The target was an archaeal DUF3850 domain-containing protein, possibly a single domain of it.

Target (residues unprefixed): MIIHELKTVNPYFNDIWNRIKNFDVRLNDRDFKVNDYVLLREFDPTTLNKYLFREILCRIYYIFKDSKFLKKNIIIIGIHIIEKVRLK

Starting antibody Fv (heavy H:, light L:, each numbered sequentially): VH: EVQLQQSGPELVKPGASVKISCKASGYIIGDYDNNWVKQSPEKSLEWIGEMYEGADYDTYNQNFKAKATLTVDQSSSTAYMQLKSLTSEDSAVYYCARLMRVEKTIIFRSMDVWGTGTTVTVSS VL: DIQMTQSPASLSASVGATVTITCRTSENIDIFHAWYQQRQGKSPQLLVYADTKLADGVPSRFSGSGSGTQYSLKINSLQSEDVARYYCQHNRFRNATFGGGTQLEIK

Predicted complex (target, then binder):
């Protein structure tokens, strides 16, 4: 089991933070496994190009990567929130 | 070779401030979280705080929020910790350390590289 | 706050023995447990991270085990260079706490 650090932009970060969604759609650019942890770090890719001050630790409970339904190299990871952190 | 080289020992008077440097070599200091740890004369270890890469912010142990200020200067590859209002209770060895990363995107919050240590002695 | 209880506080054993140091936490800290070795006059060095993973360059006679709230560091075939102080640590979420330490000596 490992911890994957993920830059997570709004509105998707805020939707997970508020428990509106419990999954993340992203490029399959690493070896995600069920029971791995993900650290979602709020990120501003435009004005600041910096991490912001919220983080969500999650555990992966499901991986969906069926190419019949997804573009090449895209996965959906189902996540359970373990802890939400405000750094400021 | 990956190293954290700290400034030399400090002998200071009560009420003074001290600034400890921690120079990184063999890696880019801004790519890692920089942490500080206090080791008492009784050998207990206490986490002080971290300077968080990419966000220009710091996170402190509540016990050190009024005592310590952490900064990083990426151009000199050096992390700093300033300790203020020193008392005999602040006499200790202070370490900087970085948090472990594998392939940039896999993190572990264990301290894989430690600095050489800086002894601070506050005179009575 | 997560409490950490490390035991024993001191340990004396013969060269070639097997020794075990234990660490108990008040809360589940899976994946956030580590062990460090500090030889006298030296900085701490990472031995075990993510509960059970051996750090690079650490001899295979060292092993970490445990999960949840119970963790152990085992040293097989104890050698004289293993004389050091050992610390467990949790490092969950921007909050690191060290155990009280264990001083290992050769008798």
């Amino acid at each position: 089991m490992i911890i994957h650090e993920l830059k997570t932009v709004n509105p998707y970060f805020n939707d997970i933070w508020n428990r509106i969604k419990n999954f993340d759609v992203r490029l399959n650019d690493r070896d995600f496994k069920v029971n791995d942890y993900v650290l979602l770090r709020e990120f501003d890719p435009t004005t600041l190009n910096k991490y912001l001050f919220r983080e969500i630790l999650c555990r992966i409970y499901y991986i969906f990567k069926d190419s019949k339904f997804l573009k090449k190299n895209i996965i959906i990871i189902g996540i359970h929130i373990i802890e939400k952190v405000r750094l400021k | 070779e990956v190293q954290l080289q700290q400034s030399g020992p400090e002998l200071v008077k009560p009420g003074a401030s001290v600034k400890i440097s921690c120079k990184a070599s063999g890696y880019i200091i801004g790519d890692y979280d920089n942490n500080w740890v206090k080791q008492s004369p009784e050998k207990s270890l206490e986490w002080i705080g971290e300077m968080y890469e990419g966000a220009d912010y710091d996170t402190y142990n509540q016990n050190f929020k009024a005592k310590a200020t952490l900064t990083v200067d990426q151009s000199s590859s050096t992390a700093y910790m300033q300790l203020k209002s020193l008392t005999s209770e602040d006499s200790a060895v202070y370490y900087c350390a970085r948090l472990m990363r594998v392939e940039k995107t896999i993190i572990f919050r264990s301290m894989d590289v430690w600095g050489t240590g800086t002894t601070v002695t506050v005179s009575s | 706050d997560i409490q950490m209880t490390q035991s024993p506080a001191s340990l004396s054993a013969s060269v070639g023995a097997t020794v075990t140091i234990t660490c108990r936490t008040s809360e589940n800290i899976d994946i956030f447990h580590a062990w460090y070795q500090q030889r006298q006059g030296k900085s701490p060095q990472l031995l075990v991270y993510a509960d059970t993973k051996l750090a690079d360059g650490v001899p295979s006679r060292f092993s970490g085990s445990g999960s949840g709230t119970q963790y152990s560091l085992k040293i097989n075939s104890l050698q004289s260079e293993d004389v050091a102080r050992y610390y467990c640590q949790h490092n969950r979420f921007r909050n690191a706490t060290f155990g009280g330490g264990t001083q290992l000596e050769i008798k």

All structures and outcomes here were computed, and none has been tested experimentally.

## Variant 1: CDR-H2 and CDR-L1

H:Y52R replaced a tyrosine that packed against R41 and L87 and hydrogen-bonded to E55, while L:D30E lengthened an aspartate that grazed Y37. The modelled interaction got stronger, and this variant became the current lead. H:R52 formed a salt bridge with E55, and neighbouring H:E53 gained one with R41. L:E30 still only brushed Y37, so better charge pairing in CDR-H2 was the likelier cause, although neither mutation was tested alone.

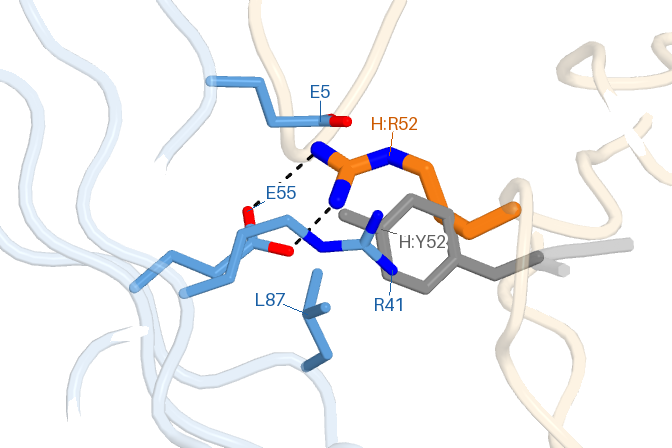
H:Y52R with target E5, R41, E55 and L87, showing the old side chain in gray, the new in orange and the target's residues in blue. These views use one predicted model apiece and draw its polar contacts as dashes; some don't hold up in repeat predictions, and the text doesn't count them.

## Variant 2: CDR-H3

H:I106M changed an isoleucine that lay against I2. Computed binding went down sharply. Methionine kept that contact, so the contacts offered little explanation. Isoleucine's β-branching may have helped hold this stretch extended along the target's first strand.

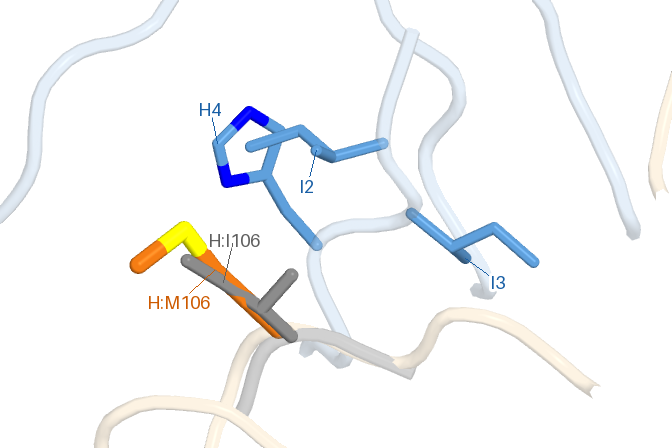
H:I106M beside target I2, I3 and H4.

## Variant 3: CDR-H2 and CDR-H3

H:D58T removed an aspartate that held K88 through a salt bridge and a backbone hydrogen bond. H:I107V shortened a residue that paired with the backbone of I3 and packed on I3, E5 and L39. The pair was predicted to improve binding and was carried forward. H:V107, still β-branched, gave up only L39, and H:T58 merely skimmed L87. Meanwhile H:T59 gained a hydrogen bond to the L87 backbone and H:R52 settled against R41 and L87, suggesting a better-seated CDR-H2.

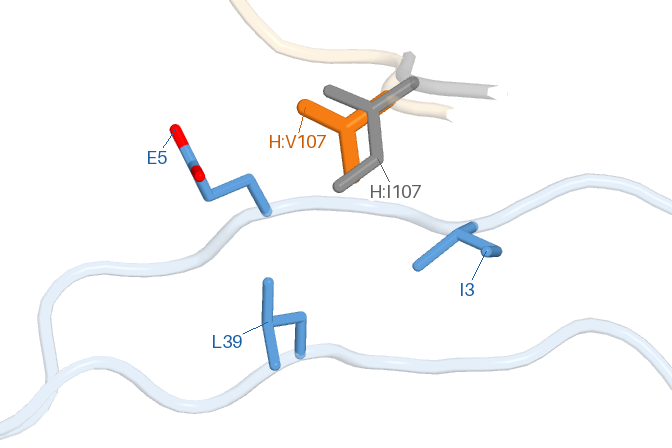
H:I107V with target I3, E5 and L39.

## Variant 4: CDR-L2 and CDR-L3

L:T52D altered a residue with no lasting target contact, and L:R94S one that rested on L87. This variant was a much poorer predicted binder. L:S94 hydrogen-bonded to E83 instead of reaching L87, and H:R109 lost its salt bridge to E83. Serine was probably too short to stand in for arginine, though the added aspartate may also have mattered.

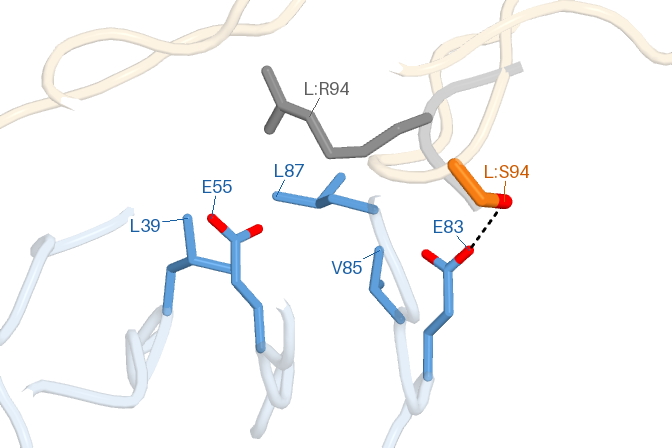
L:R94S among target E55, E83, V85 and L87.

## Variant 5: CDR-H3 and CDR-L1

H:I106L changed the residue touching I2, and L:F32I replaced a ring that packed on I3 and L57. Together they were predicted to impair binding severely. No reliable complex emerged, leaving no new contacts to inspect. Leucine, like methionine, lacks β-branching, but losing the aromatic ring could equally have been responsible.

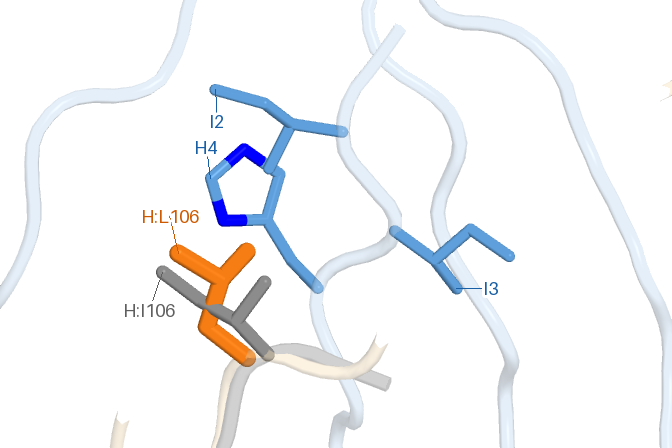
H:I106L near target I2, I3 and H4.

## Variant 6: CDR-L3

L:F93L replaced a phenylalanine that packed on E83 and V85 and hydrogen-bonded to E83 through its own backbone. The modelled interaction got weaker. Leucine retained only the packing on E83, and H:R52 lost its salt bridges to E5 and E55. The smaller side chain seemed to fill this spot less well, perhaps letting the binder shift.

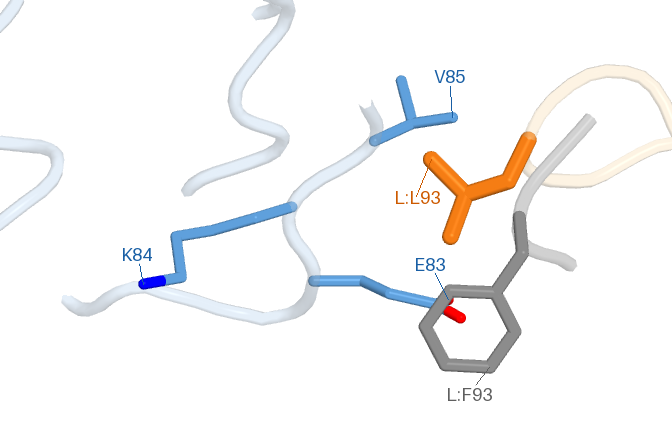
L:F93L against target E83, K84 and V85.

## Variant 7: CDR-H2 and CDR-L3

H:Y57R exchanged a tyrosine that hydrogen-bonded to the L52 backbone and packed on F53 and L87. It came with L:R94S, at the arginine resting on L87. The variant underperformed badly in silico. H:R57 kept the packing and added Y51, but lost the hydrogen bond and brought a positive charge near R41. L:S94 again turned to E83, and H:R52 lost its bridge to E5. Either mutation could have contributed.

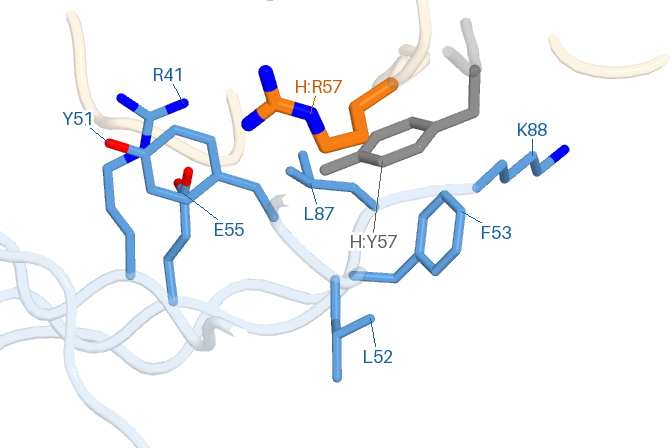
H:Y57R with target R41, Y51, L52, F53 and L87.

## Variant 8: CDR-H2

H:R52P removed the arginine that bridged E5 and E55 and lay against R41 and L87. Computed binding fell steeply. Proline scarcely reached R41, and H:Y57 and H:T59 lost their hydrogen bonds to the target backbone. L:R94 picked up E5, evidently without compensating. The position appeared to need reach and positive charge, and proline may also have distorted the loop.

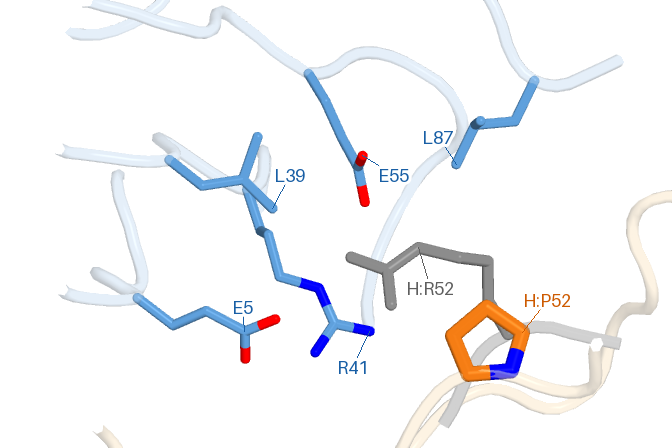
H:R52P facing target E5, R41, E55 and L87.

## Variant 9: CDR-H3 and CDR-L1

H:R101L replaced an arginine that paired with E5 close to R41, while L:F32Y added a hydroxyl to the ring on I3 and L57. The result was a far poorer predicted binder, and it could not be placed on the target with confidence. Removing a partner for E5 and putting a polar group on a hydrophobic patch were both plausible causes.

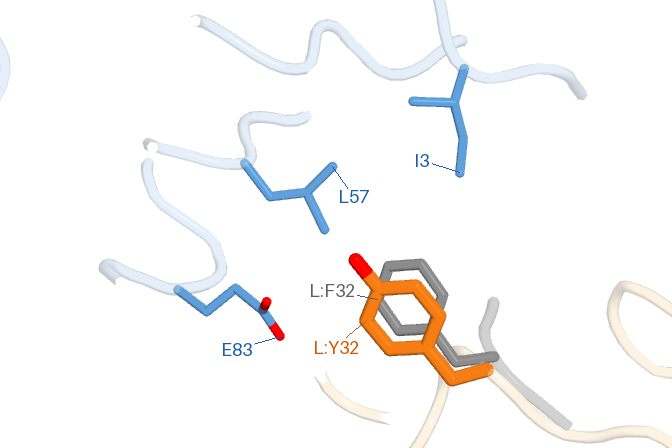
L:F32Y, overlaid on the earlier design's pose, with target I3, L57 and E83.

## Variant 10: CDR-H2 and CDR-L1

H:R52V shortened the arginine linking E5 and E55, and L:I31Y enlarged a residue packed on M1, I3 and Y37. The modelled interaction became much weaker. L:Y31 added hydrogen bonds to the backbones of M1 and I2, but H:V52 only grazed R41 and L87. The H:Y57 and H:T59 hydrogen bonds disappeared, as with proline, so the missing arginine probably outweighed any light-chain gain.

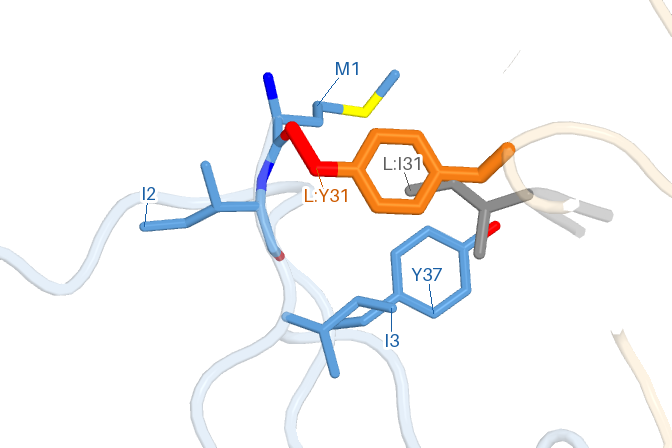
L:I31Y with target M1, I2, I3 and Y37.

## Variant 11: CDR-H2

H:G54L and H:T58I put larger hydrophobic side chains at positions that lightly touched Y51 and L87, respectively. Computed binding went down. Neither new residue made a persistent contact, while H:R52 lost its bridge to E5 and H:E53 its backbone hydrogen bond to R41. The extra bulk, or the loss of glycine's flexibility, may have reshaped the loop.

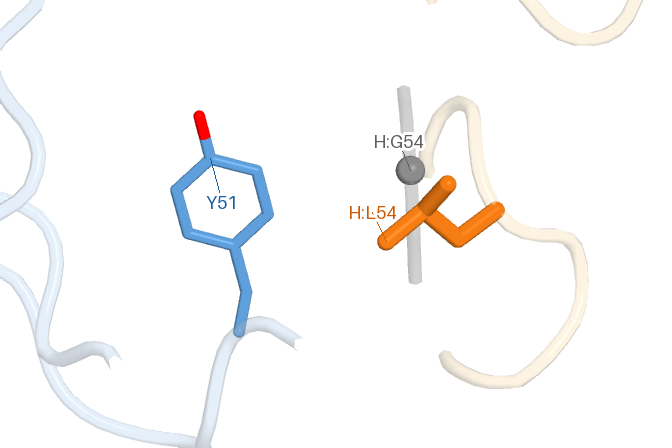
H:G54L near target Y51.

## Variant 12: CDR-H3

H:T105G removed the side chain of a threonine that touched R30 and paired with E5 backbone to backbone. This variant outperformed the current lead in silico and replaced it. Glycine kept the backbone hydrogen bond and gave up R30. No new contact explained the gain, but added flexibility may have eased the pairing with E5.

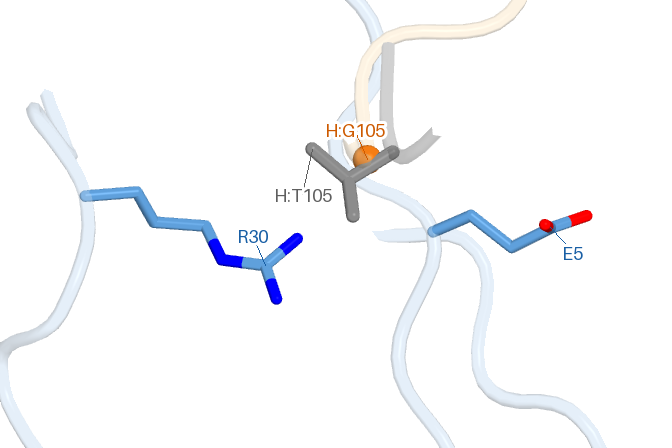
H:T105G with target E5 and R30.

## Variant 13: CDR-L3

L:R92I replaced an arginine that formed a salt bridge with E83 and hydrogen-bonded to the I82 backbone. L:F93Y modified the adjacent ring on E83 and V85. The combination was predicted to impair binding greatly. L:I92 hardly met E83, while L:Y93 left it and lay on L39, L57 and V85. H:R52 also lost E5, suggesting that releasing E83 disturbed the wider interface.

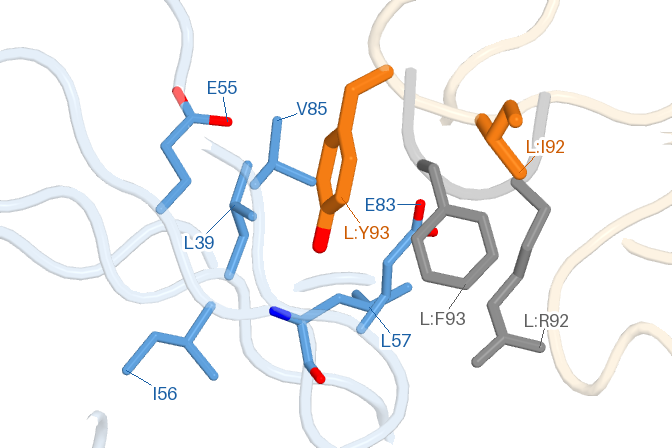
L:R92I and L:F93Y with target L39, L57, E83 and V85, the earlier binder overlaid on the new pose.

## Variant 14: CDR-H2 and CDR-L3

H:R52E reversed the charge facing E5 and E55, and L:R94K swapped the arginine on L87 for lysine. Computed binding dropped heavily, and the model found no dependable pose. Repulsion between H:E52 and the two glutamates was the likeliest reason, though the lysine's effect was not isolated.

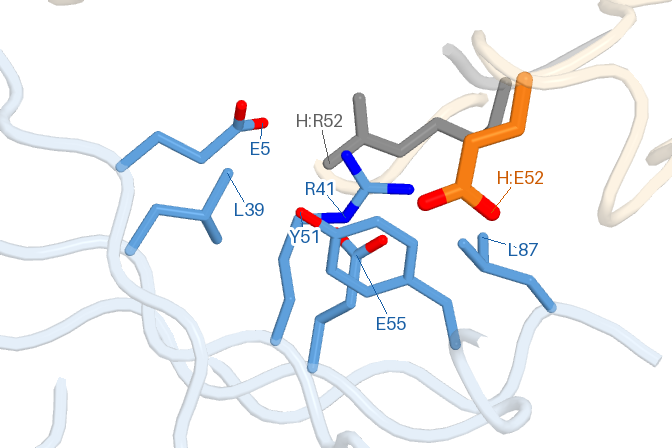
H:R52E, overlaid on the earlier design's pose, with target E5, R41, E55 and L87.

## Variant 15: CDR-H3 and CDR-L3

H:R101H and L:R92Y replaced the arginines paired with E5 and E83, respectively. The variant underperformed by a wide margin in silico, and its placement was uncertain. Histidine is shorter and mostly neutral, and tyrosine is uncharged, so both salt bridges were probably forfeited.

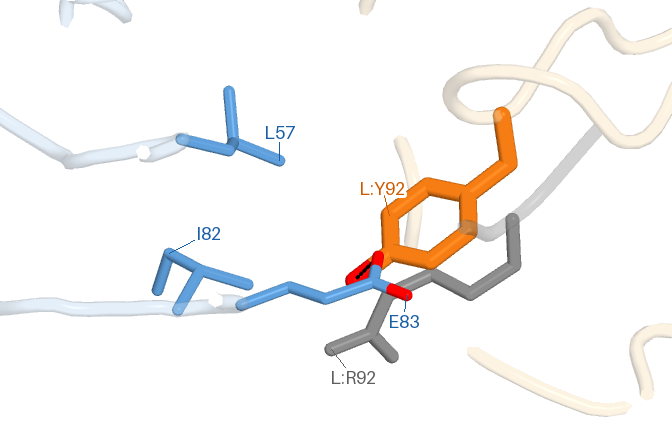
L:R92Y near target L57, I82 and E83.

## Variant 16: CDR-H3 and CDR-L3

H:R109G and L:R92K changed the arginines that shared E83, the latter also hydrogen-bonding to the I82 backbone. The modelled interaction weakened greatly. Glycine made no sustained contact, and lysine, despite its charge, only skimmed E83. This site may have needed arginine's reach and broad hydrogen-bonding head, but the mutations' effects could not be separated.

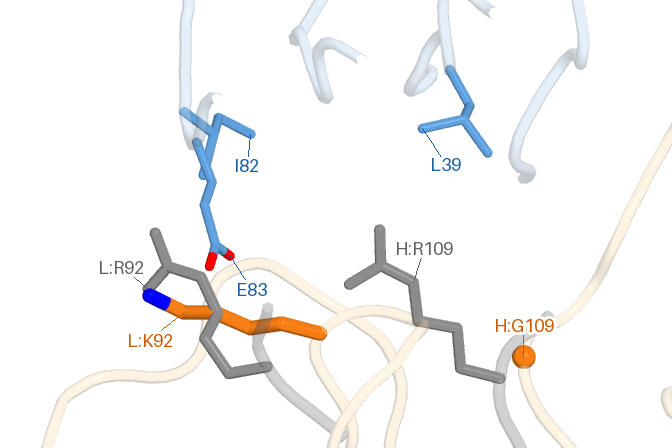
L:R92K and H:R109G with target L39, I82 and E83.

## Variant 17: CDR-H2

H:Y57W enlarged the ring on F53 and L87, and H:T59L made a threonine hydrophobic. The original side chains hydrogen-bonded to the backbones of L52 and L87, respectively. This was a considerably poorer predicted binder. H:W57 kept the packing and H:L59 leaned on L87, but both hydrogen bonds were gone. Hydrophobic contact apparently could not substitute for the hydroxyls.

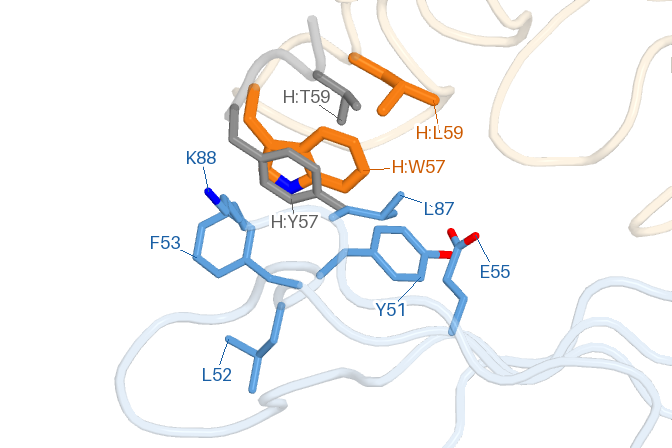
H:Y57W and H:T59L with target L52, F53 and L87.

## Variant 18: CDR-H3

H:R101H changed the arginine paired with E5, and H:V107D the valine that packed on I3 and E5 while pairing with the I3 backbone. Computed binding went far down, with no trustworthy pose. Aspartate would have set a negative charge between hydrophobic I3 and acidic E5, probably compounding the loss of the arginine.

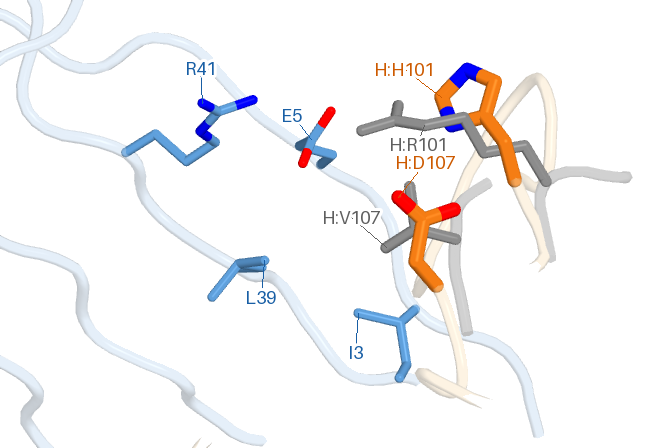
H:V107D and H:R101H, overlaid on the earlier design's pose, with target I3, E5, L39 and R41.

## What the predictions favor

Variant 12 was the best design overall, a far better predicted binder than the start, with a confidently modelled interface. It carried H:Y52R, H:D58T, H:T105G, H:I107V and L:D30E.

Final sequence: VH: EVQLQQSGPELVKPGASVKISCKASGYIIGDYDNNWVKQSPEKSLEWIGEMREGADYTTYNQNFKAKATLTVDQSSSTAYMQLKSLTSEDSAVYYCARLMRVEKGIVFRSMDVWGTGTTVTVSS VL: DIQMTQSPASLSASVGATVTITCRTSENIEIFHAWYQQRQGKSPQLLVYADTKLADGVPSRFSGSGSGTQYSLKINSLQSEDVARYYCQHNRFRNATFGGGTQLEIK

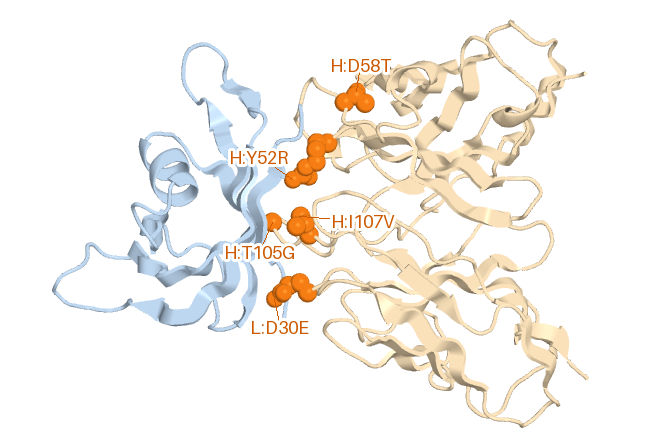
The final complex, with the target in pale blue, the binder in pale orange and side chains differing from the start as orange spheres.

The predictions favored a CDR-H3 that paired its backbone with I3 and E5, using glycine at H:105, isoleucine at H:106 and valine at H:107. Hydrophobic side chains covered the nearby surface: H:I106 and H:F108 on I2, L:I31 on M1, I3 and Y37, and L:F32 on I3 and L57.

The target's glutamates were best met by arginines: H:R52 at E5 and E55, H:R101 at E5, and H:R109 and L:R92 at E83. Acidic H:E53 and H:D56 complemented R41 and K50. Toward the C-terminus, the model preferred phenylalanine at L:93 against E83 and V85, arginine at L:94 on L87, and hydroxyls at H:Y57 and H:T59 for the L52 and L87 backbones.

The clearest changes to avoid, each tested alone, were H:R52P, H:I106M and L:F93L. Evidence from paired mutations, which was less certain, also argued against replacing the interface arginines, even with lysine, adding bulk in CDR-H2 at the expense of its hydrogen bonds or flexibility, and placing a negative charge at H:52 or H:107.